# Tuning a minibinder for the copper chaperone PCu(A)C

Target, PCu(A)C from an unclassified Psychrosphaera, possibly one domain of the protein: MSLKIWKIVALSAAILWSNISFGHHLVMVEPVIRAAIHGMPSTAGFFSLTNSSDTDEYLINASSTISERVEFHNHIMNGDNMRMVKVDQILLPANDSIKFESGGMHLMFINLTNYPKAGSKVDVEFTTSSGRKFQITFSVKSILDEHKH

Starting binder, 92 residues: DSAKEALLEVIASLKKVLKEIAASGGGSKKELEEFLKMFAEFIKKYKGKLNDEQLDMVLNVFQYVQELAKEGPSLDDVMMALFMLEDYVERQ

Predicted starting complex, target first:
């Protein structure tokens, strides 16, 4: 009877351990939203993301209260002309990091309803391909202020 | 319309110039100032084809890039400003 109890406890602990490990595998670094160019109805956001799990994952949606939509964008070459295009999802490769930057993958906040001011904070909600939702606080920064000392 | 097409063509030309500067290892303040002169010349040449809203946005972006140039060159930030202008024009 005691041996059967130990087997049940050990199995339960293993299940809990696996669930805890899954919850800590995505780490976002330097989440920034650019203060919009005067009069522009949209702005961009950037971050780095590390996936420390052995499983590929995707960001499939993003949303924020500062805009009607948040889109994932990347760049393509159309002949000699590089253009931004909307993409449906962002691959987060297993055991790897990705960086969103100018000229690469980034967020677009489309049809701003609240104009983000430099120095403020903005929450962005992400949805993953596994159905998990999480919220990240982005800092709003002006490029012009960043270059000043 | 023809204003939209003209503006997209100008933006493509400006992006190509920035790519050429970046490929040569450039991006000095002087090279960015020459880029701004070219941008200003394109605005003067095409402004008669633009409506007031389009012209205002082009001038806002020009002014933004002009301020970036004063603080030190960042070709990626200038290119991003052009992408933002292009996206604006595409959605009009």
């Amino acid at each position: 009877m005691s041996l059967k109890i130990w087997k049940i406890v050990a199995l339960s602990a293993a299940i809990l351990w696996s669930n805890i490990s899954f919850g800590h595998h995505l780490v976002m670094v330097e989440p920034v939203i650019r203060a919009a160019i005067h009069g522009m109805p949209s702005t961009a956001g950037f971050f780095s993301l590390t996936n420390s799990s052995d499983t590929d994952e995707y960001l499939i949606n993003a949303s924020s209260t500062i805009s009607e939509r948040v889109e994932f964008h990347n760049h393509i070459m159309n002949g000699d002309n590089m253009r931004m295009v909307k993409v449906d999802q962002i691959l987060l490769p297993a055991n790897d990091s990705i960086k969103f930057e100018s000229g690469g993958m980034h967020l677009m906040f489309i049809n701003l309803t609240n104009y983000p001011k430099a120095g403020s904070k903005v929450d962005v909600e992400f949805t993953t391909s596994s159905g998990r939702k999480f919220q990240i606080t982005f800092s709003v920064k002006s490029i012009l202020d960043e270059h000043k000392h | 319309d023809s204003a939209k097409e003209a503006l997209l063509e100008v933006i493509a030309s400006l992006k190509k110039v920035l790519k050429e500067i970046a490929a040569s290892g450039g991006g000095s303040k002087k090279e960015l100032e020459e880029f701004l002169k070219m941008f200003a010349e394109f605005i003067k040449k095409y402004k008669g084809k633009l409506n007031d809203e389009q012209l205002d946005m082009v001038l806002n972006v020009f002014q933004y890039v002009q301020e970036l140039a004063k603080e030190g060159p960042s070709l990626d930030d200038v290119m991003m400003a052009l992408f933002m202008l292009e996206d604006y024009v595409e959605r009009q």

The site spans target strands bearing Arg34, Phe46, Glu71, His75, Met82, Met84 and His106, with loops around His38, Ser102 and Leu144. The binder faces it with helices 1, 3 and 4. All structures and effects on binding here are computed, not measured.

Each trial modifies the best design so far and is compared with it. Substitutions always refer to the binder.

## Trial 1

What does Glu67Lys do in helix 3?

Result: It is predicted to improve binding and is carried forward. Both side chains touch target Leu144, while binder Asp77 gains a hydrogen bond to target Ser102. A positive charge may better suit a loop containing target Asp145 and Glu146, though no salt bridge appears.

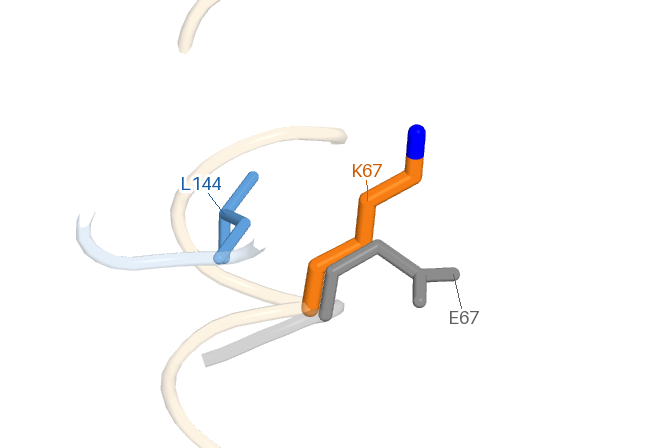
Glu67Lys beside target Leu144, with the old side chain gray, the new one orange and target residues blue. In every panel, a dashed line is a polar contact in that particular model; only those that persist from model to model count as bonds in the text.

## Trial 2

How does Glu86Gln fare in helix 4?

Result: Predicted binding is much weaker. Either side chain only grazes the target around Asn81 to Met84, and the bond from binder Asp77 to target Ser102 disappears. Charge attraction to target Arg83 may matter, but the contacts hardly explain so large a loss.

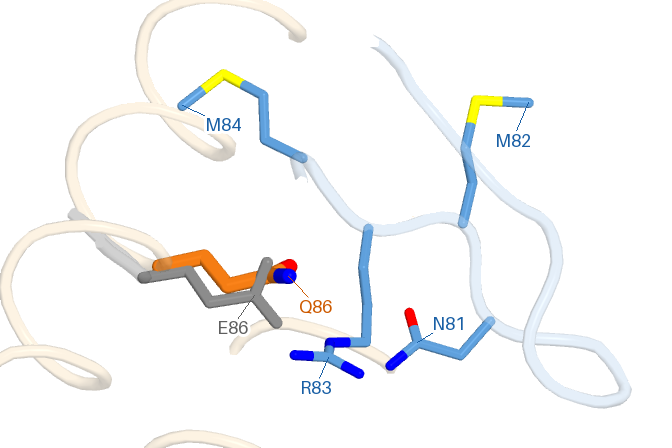
Glu86Gln with target Asn81, Met82, Arg83 and Met84.

## Trial 3

What follows from Asp77Phe in helix 4?

Result: It is predicted to be very damaging. Aspartate forms a salt bridge with target Arg34 and a hydrogen bond with Ser102. Phenylalanine touches target Arg34, Ile143, Glu146 and His147, but this packing apparently cannot replace the polar pairings.

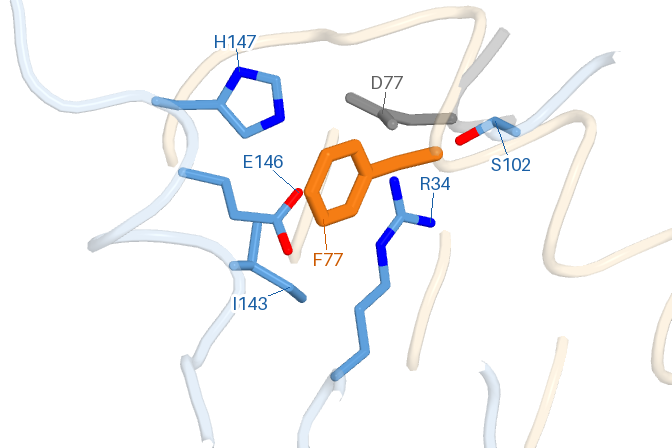
Asp77Phe with target Arg34, Ser102, Ile143, Glu146 and His147.

## Trial 4

How does Asn60Asp affect helix 3's interface?

Result: The variant is predicted to bind far more weakly. Asparagine rests against target His38 and hydrogen-bonds to its backbone, whereas aspartate only brushes that loop. The likely reason is that aspartate, though similar in shape, lacks the amide's hydrogen-bond donor.

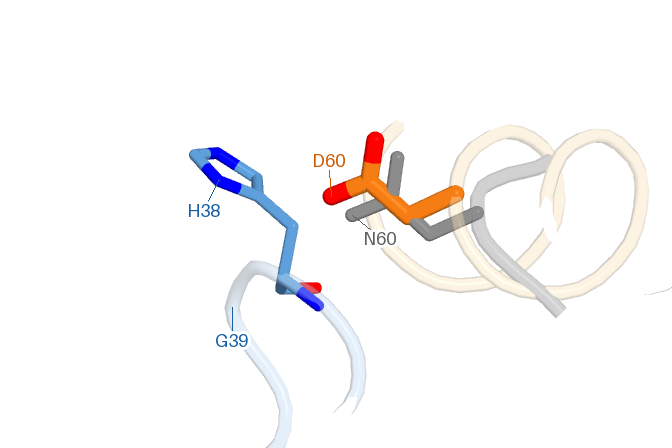
Asn60Asp with target His38 and Gly39.

## Trial 5

What does Lys15Tyr/Leu68Phe/Phe83Ala do across helices 1, 3 and 4?

Result: It is far inferior by the score, and the binder cannot be placed reliably. Beforehand, Lys15 hydrogen-bonds to target Asn81 and the Met82 backbone, Leu68 meets target Ile143 and Leu144, and Phe83 covers target His75 and Met82 to Met84. With three patches altered together, no single substitution can be blamed.

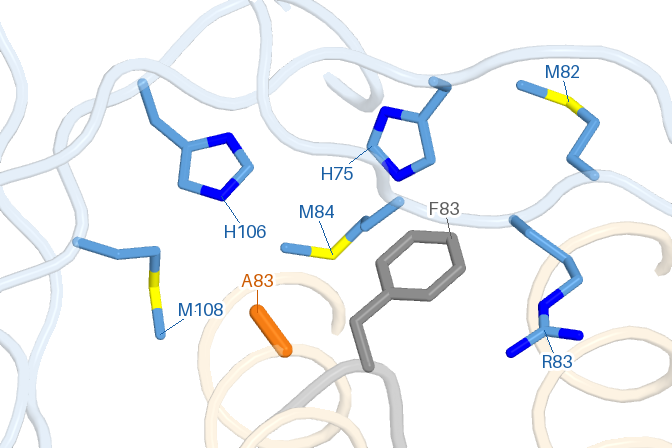
Phe83Ala with target His75, Met82, Arg83, Met84, His106 and Met108.

## Trial 6

What happens with Glu71Gly in helix 3?

Result: It is predicted to be tolerated, without a gain, and is not kept. Contact with target Leu144 goes, while binder Val61 and Tyr64 gain contacts with target Ile37 and Ile143, respectively. The glutamate seems to contribute little.

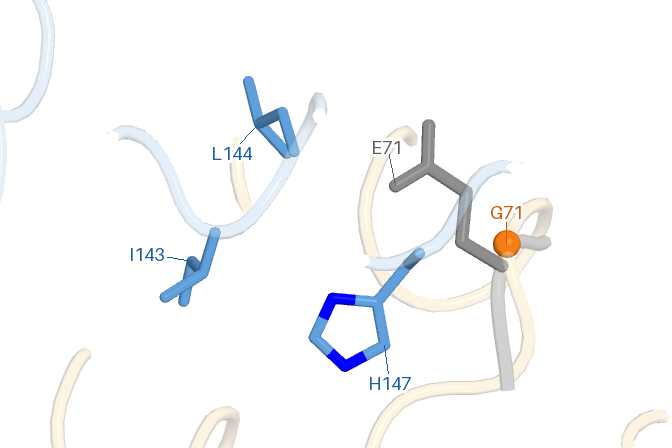
Glu71Gly with target Ile143, Leu144 and His147.

## Trial 7

How does Tyr64Trp perform in helix 3?

Result: It is predicted to impair binding severely. Tyrosine touches target Ile37 and Leu144; tryptophan keeps Ile37 but trades Leu144 for Ile143. The larger ring may fit poorly between the two loops, though this small exchange leaves the size of the loss unexplained.

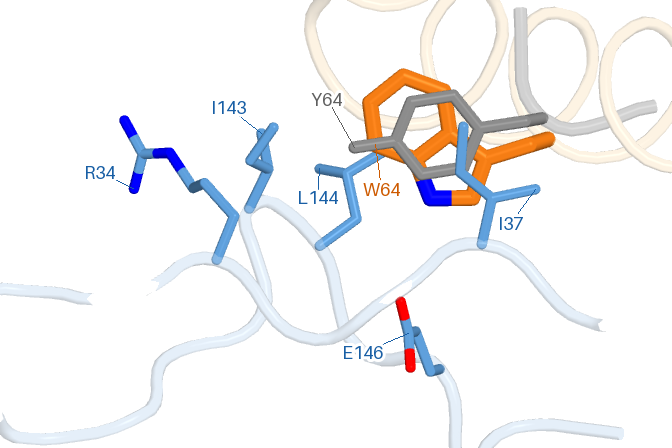
Tyr64Trp with target Arg34, Ile37, Ile143, Leu144 and Glu146.

## Trial 8

What is the effect of Glu71Lys in helix 3?

Result: It is predicted to be advantageous and joins Glu67Lys in the best design so far. Lysine keeps the contact with target Leu144 and adds a hydrogen bond to the Ile143 backbone. Since glycine brings no gain, the benefit probably comes from lysine's own bond or charge, beyond simply removing an acid.

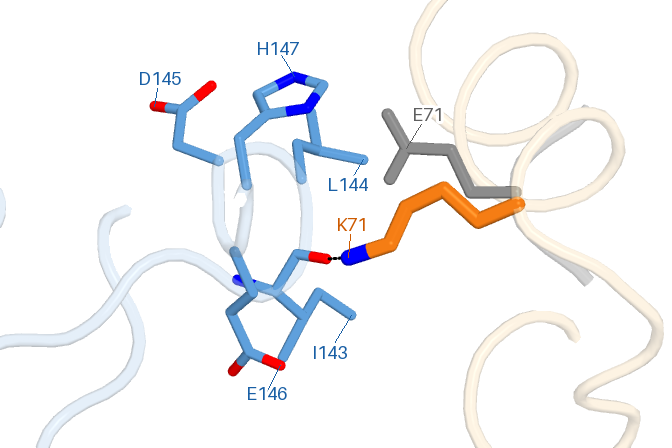
Glu71Lys with target residues Ile143 to His147.

## Trial 9

What does Ala23Lys do in helix 1?

Result: Predicted binding is essentially unchanged, so alanine stays. Neither residue makes lasting contact with the target, which presumably leaves the added charge without a partner.

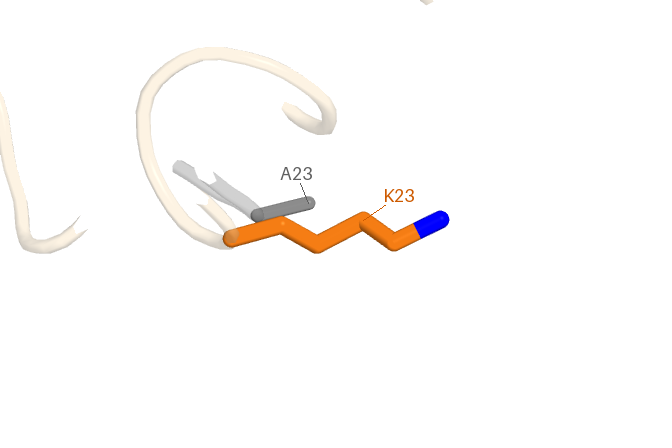
Ala23Lys, with no target residue close enough to be drawn.

## Trial 10

How does Asp76Asn fare in helix 4?

Result: It is about equal by the score and is not adopted. Asparagine adds some contact with target Ser102, and the existing hydrogen bond persists. That bond involves backbone, which may explain why the side-chain charge matters little.

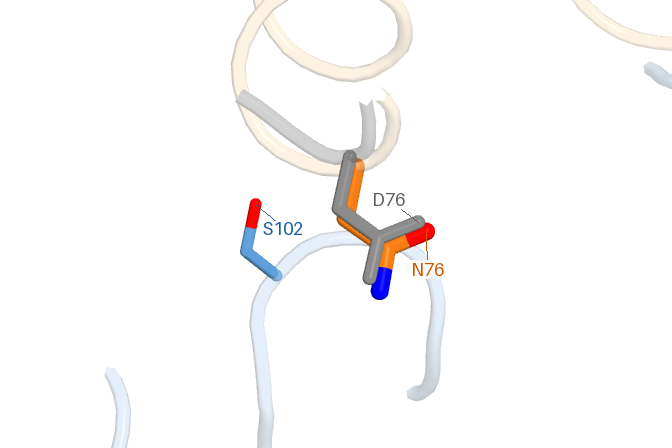
Asp76Asn beside target Ser102.

## Trial 11

What comes of combining Val17Ala/Ala23Lys/Asp76Asn?

Result: The combination is predicted to be neutral and is set aside. Binder positions 17 and 23 have no persistent target contact before or after. Asn76 keeps the bond to target Ser102 and also touches Gly103, to no evident benefit.

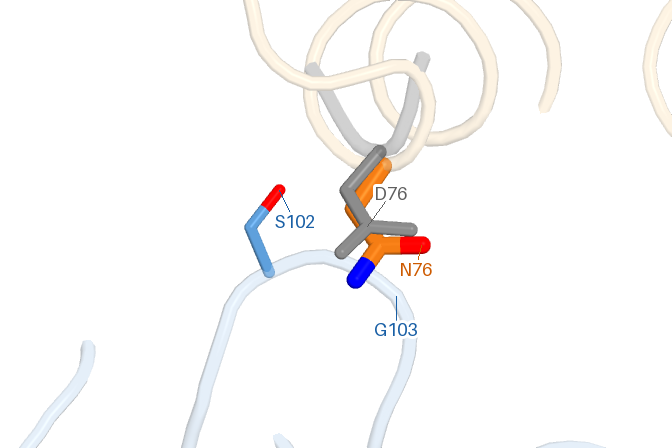
Asp76Asn with target Ser102 and Gly103.

## Trial 12

What follows from Arg91Gln in helix 4?

Result: The design is predicted to bind more weakly. Arginine forms a salt bridge with target Glu71 and lies against Ile110, while glutamine only skims target Arg69. Those lost interactions apparently outweigh any relief from repulsion by Arg69.

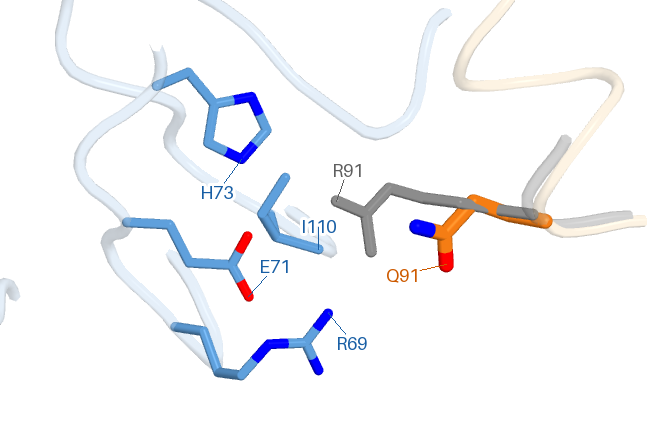
Arg91Gln with target Arg69, Glu71, His73 and Ile110.

## Trial 13

And what about Arg91Phe at the same position?

Result: Predicted binding is far weaker. The ring settles against target His73, Met84 and Val85, the binder shifts, and binder Lys15 loses both hydrogen bonds. Like glutamine, phenylalanine cannot form a salt bridge with target Glu71, suggesting that this position needs its positive charge.

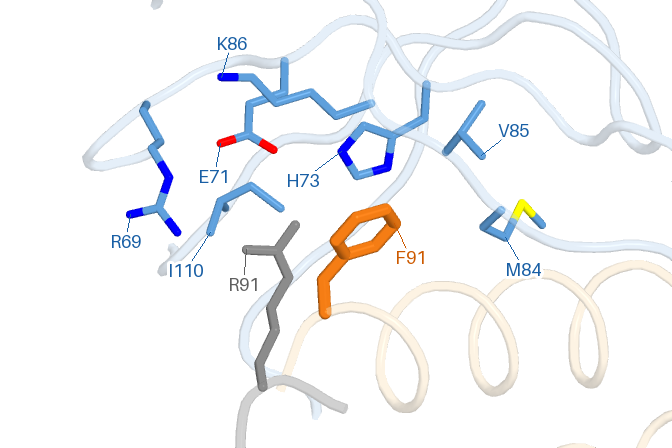
Arg91Phe with target Arg69, Glu71, His73, Met84, Val85 and Ile110.

## Trial 14

How does Lys19Phe perform in helix 1?

Result: It is predicted to be tolerated but offers no advantage, so lysine remains. In this design, lysine only just reaches target Met77 and Asp80, and phenylalanine makes no consistent contact. There seems to be little to lose.

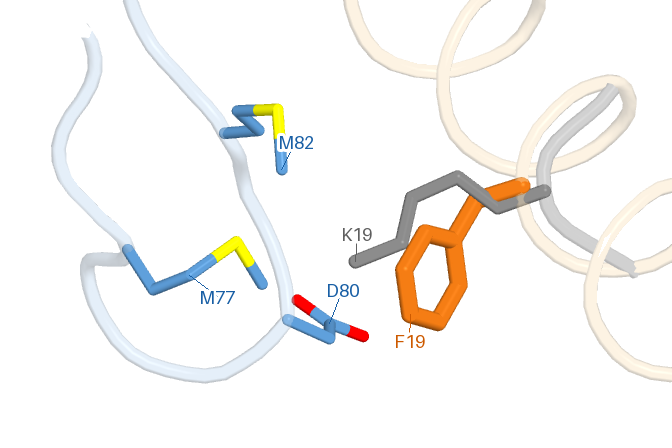
Lys19Phe with target Met77, Asp80 and Met82.

## Trial 15

What does Glu90Arg do in helix 4?

Result: Predicted binding hardly changes, and glutamate is retained. A salt bridge with target Arg83 gives way to contact between two like-charged arginines. The bridge may be worth little, or the new packing may offset its loss.

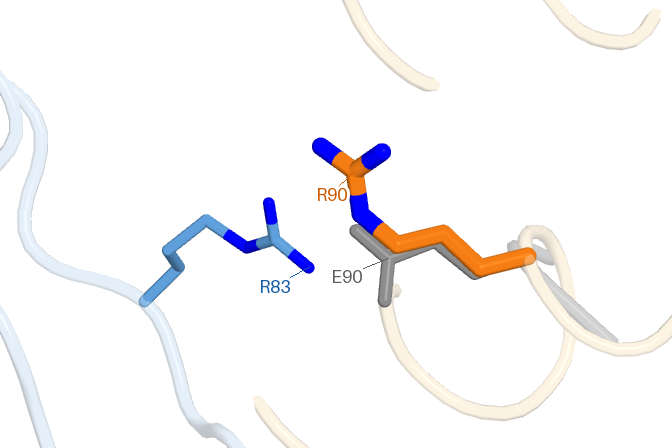
Glu90Arg beside target Arg83.

## Trial 16

What happens with Leu68Ala in helix 3?

Result: It is predicted to be highly damaging. Leucine nestles against target Ile143 and Leu144, which alanine scarcely reaches, and binder Met84 loses contact with target Ser42 and Met108. The hydrophobic pair probably needs a larger nonpolar partner than alanine, though the combined trial with Leu68Phe cannot show whether a ring would fit.

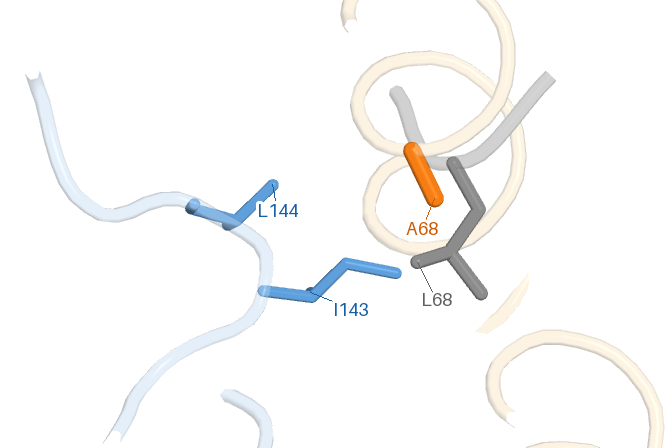
Leu68Ala with target Ile143 and Leu144.

## Trial 17

How does Met80Leu/Leu82Val/Phe83Leu fare in helix 4?

Result: It is superior by the score, and all three substitutions are kept. Leu80 retains methionine's contact with target His106 and adds Phe46 and Ser102. Leu83 meets the same target residues as phenylalanine, and binder position 82 stays clear of the target. Binder Lys15 and Leu18 now rest against target Met82, although Lys15 loses its bond to target Asn81. The surfaces may fit together better, but no substitution can be credited alone.

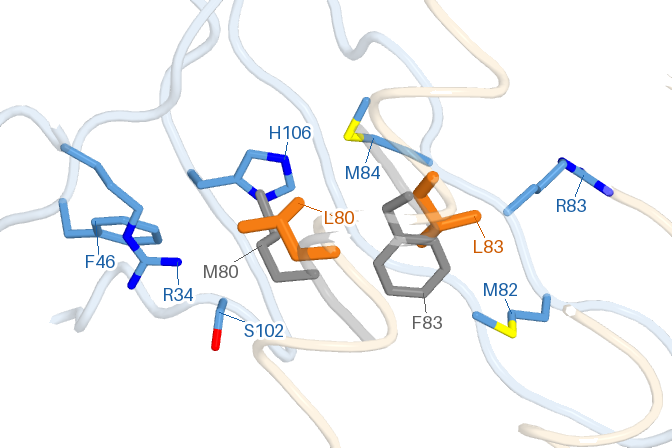
Met80Leu and Phe83Leu with target Arg34, Phe46, Met82, Arg83, Met84, Ser102 and His106.

## The best design

The best design overall carries Glu67Lys/Glu71Lys/Met80Leu/Leu82Val/Phe83Leu. Its interface is modelled with confidence, and its predicted binding is far stronger than that of the starting binder.

Final sequence: DSAKEALLEVIASLKKVLKEIAASGGGSKKELEEFLKMFAEFIKKYKGKLNDEQLDMVLNVFQYVQKLAKKGPSLDDVMLAVLMLEDYVERQ

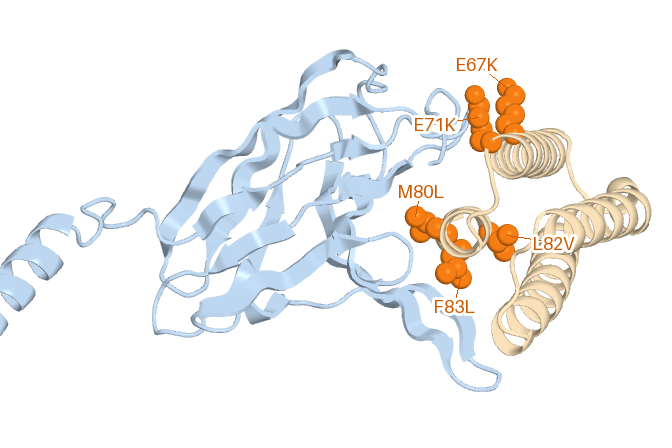
The final complex, with the target pale blue, the binder pale orange and side chains that differ from the start as orange spheres.

## What this target wants

The predictions favor three polar anchors on the binder: Asp77 for target Arg34 and Ser102, Asn60 for the target His38 backbone, and Arg91 for target Glu71. They also favor keeping binder Glu86, for less clear reasons.

Along the target's Ile143 and Leu144, they favor binder Tyr64 and Leu68 for packing, with lysines at 67 and 71. In the final model, Lys71 bonds to the backbone of Leu144. Over the target's strands, they favor nonpolar side chains at binder positions 80 and 83, where leucines do well as part of a joint change. Binder Met84 and Tyr88 also meet target Met40, but go untested.

The substitutions tried at binder positions 17, 19, 23, 76 and 90 make little predicted difference. The predictions argue against replacing charged anchors with aromatic rings, turning Asn60 into an acid, neutralizing Glu86 or Arg91, enlarging Tyr64 and shrinking Leu68.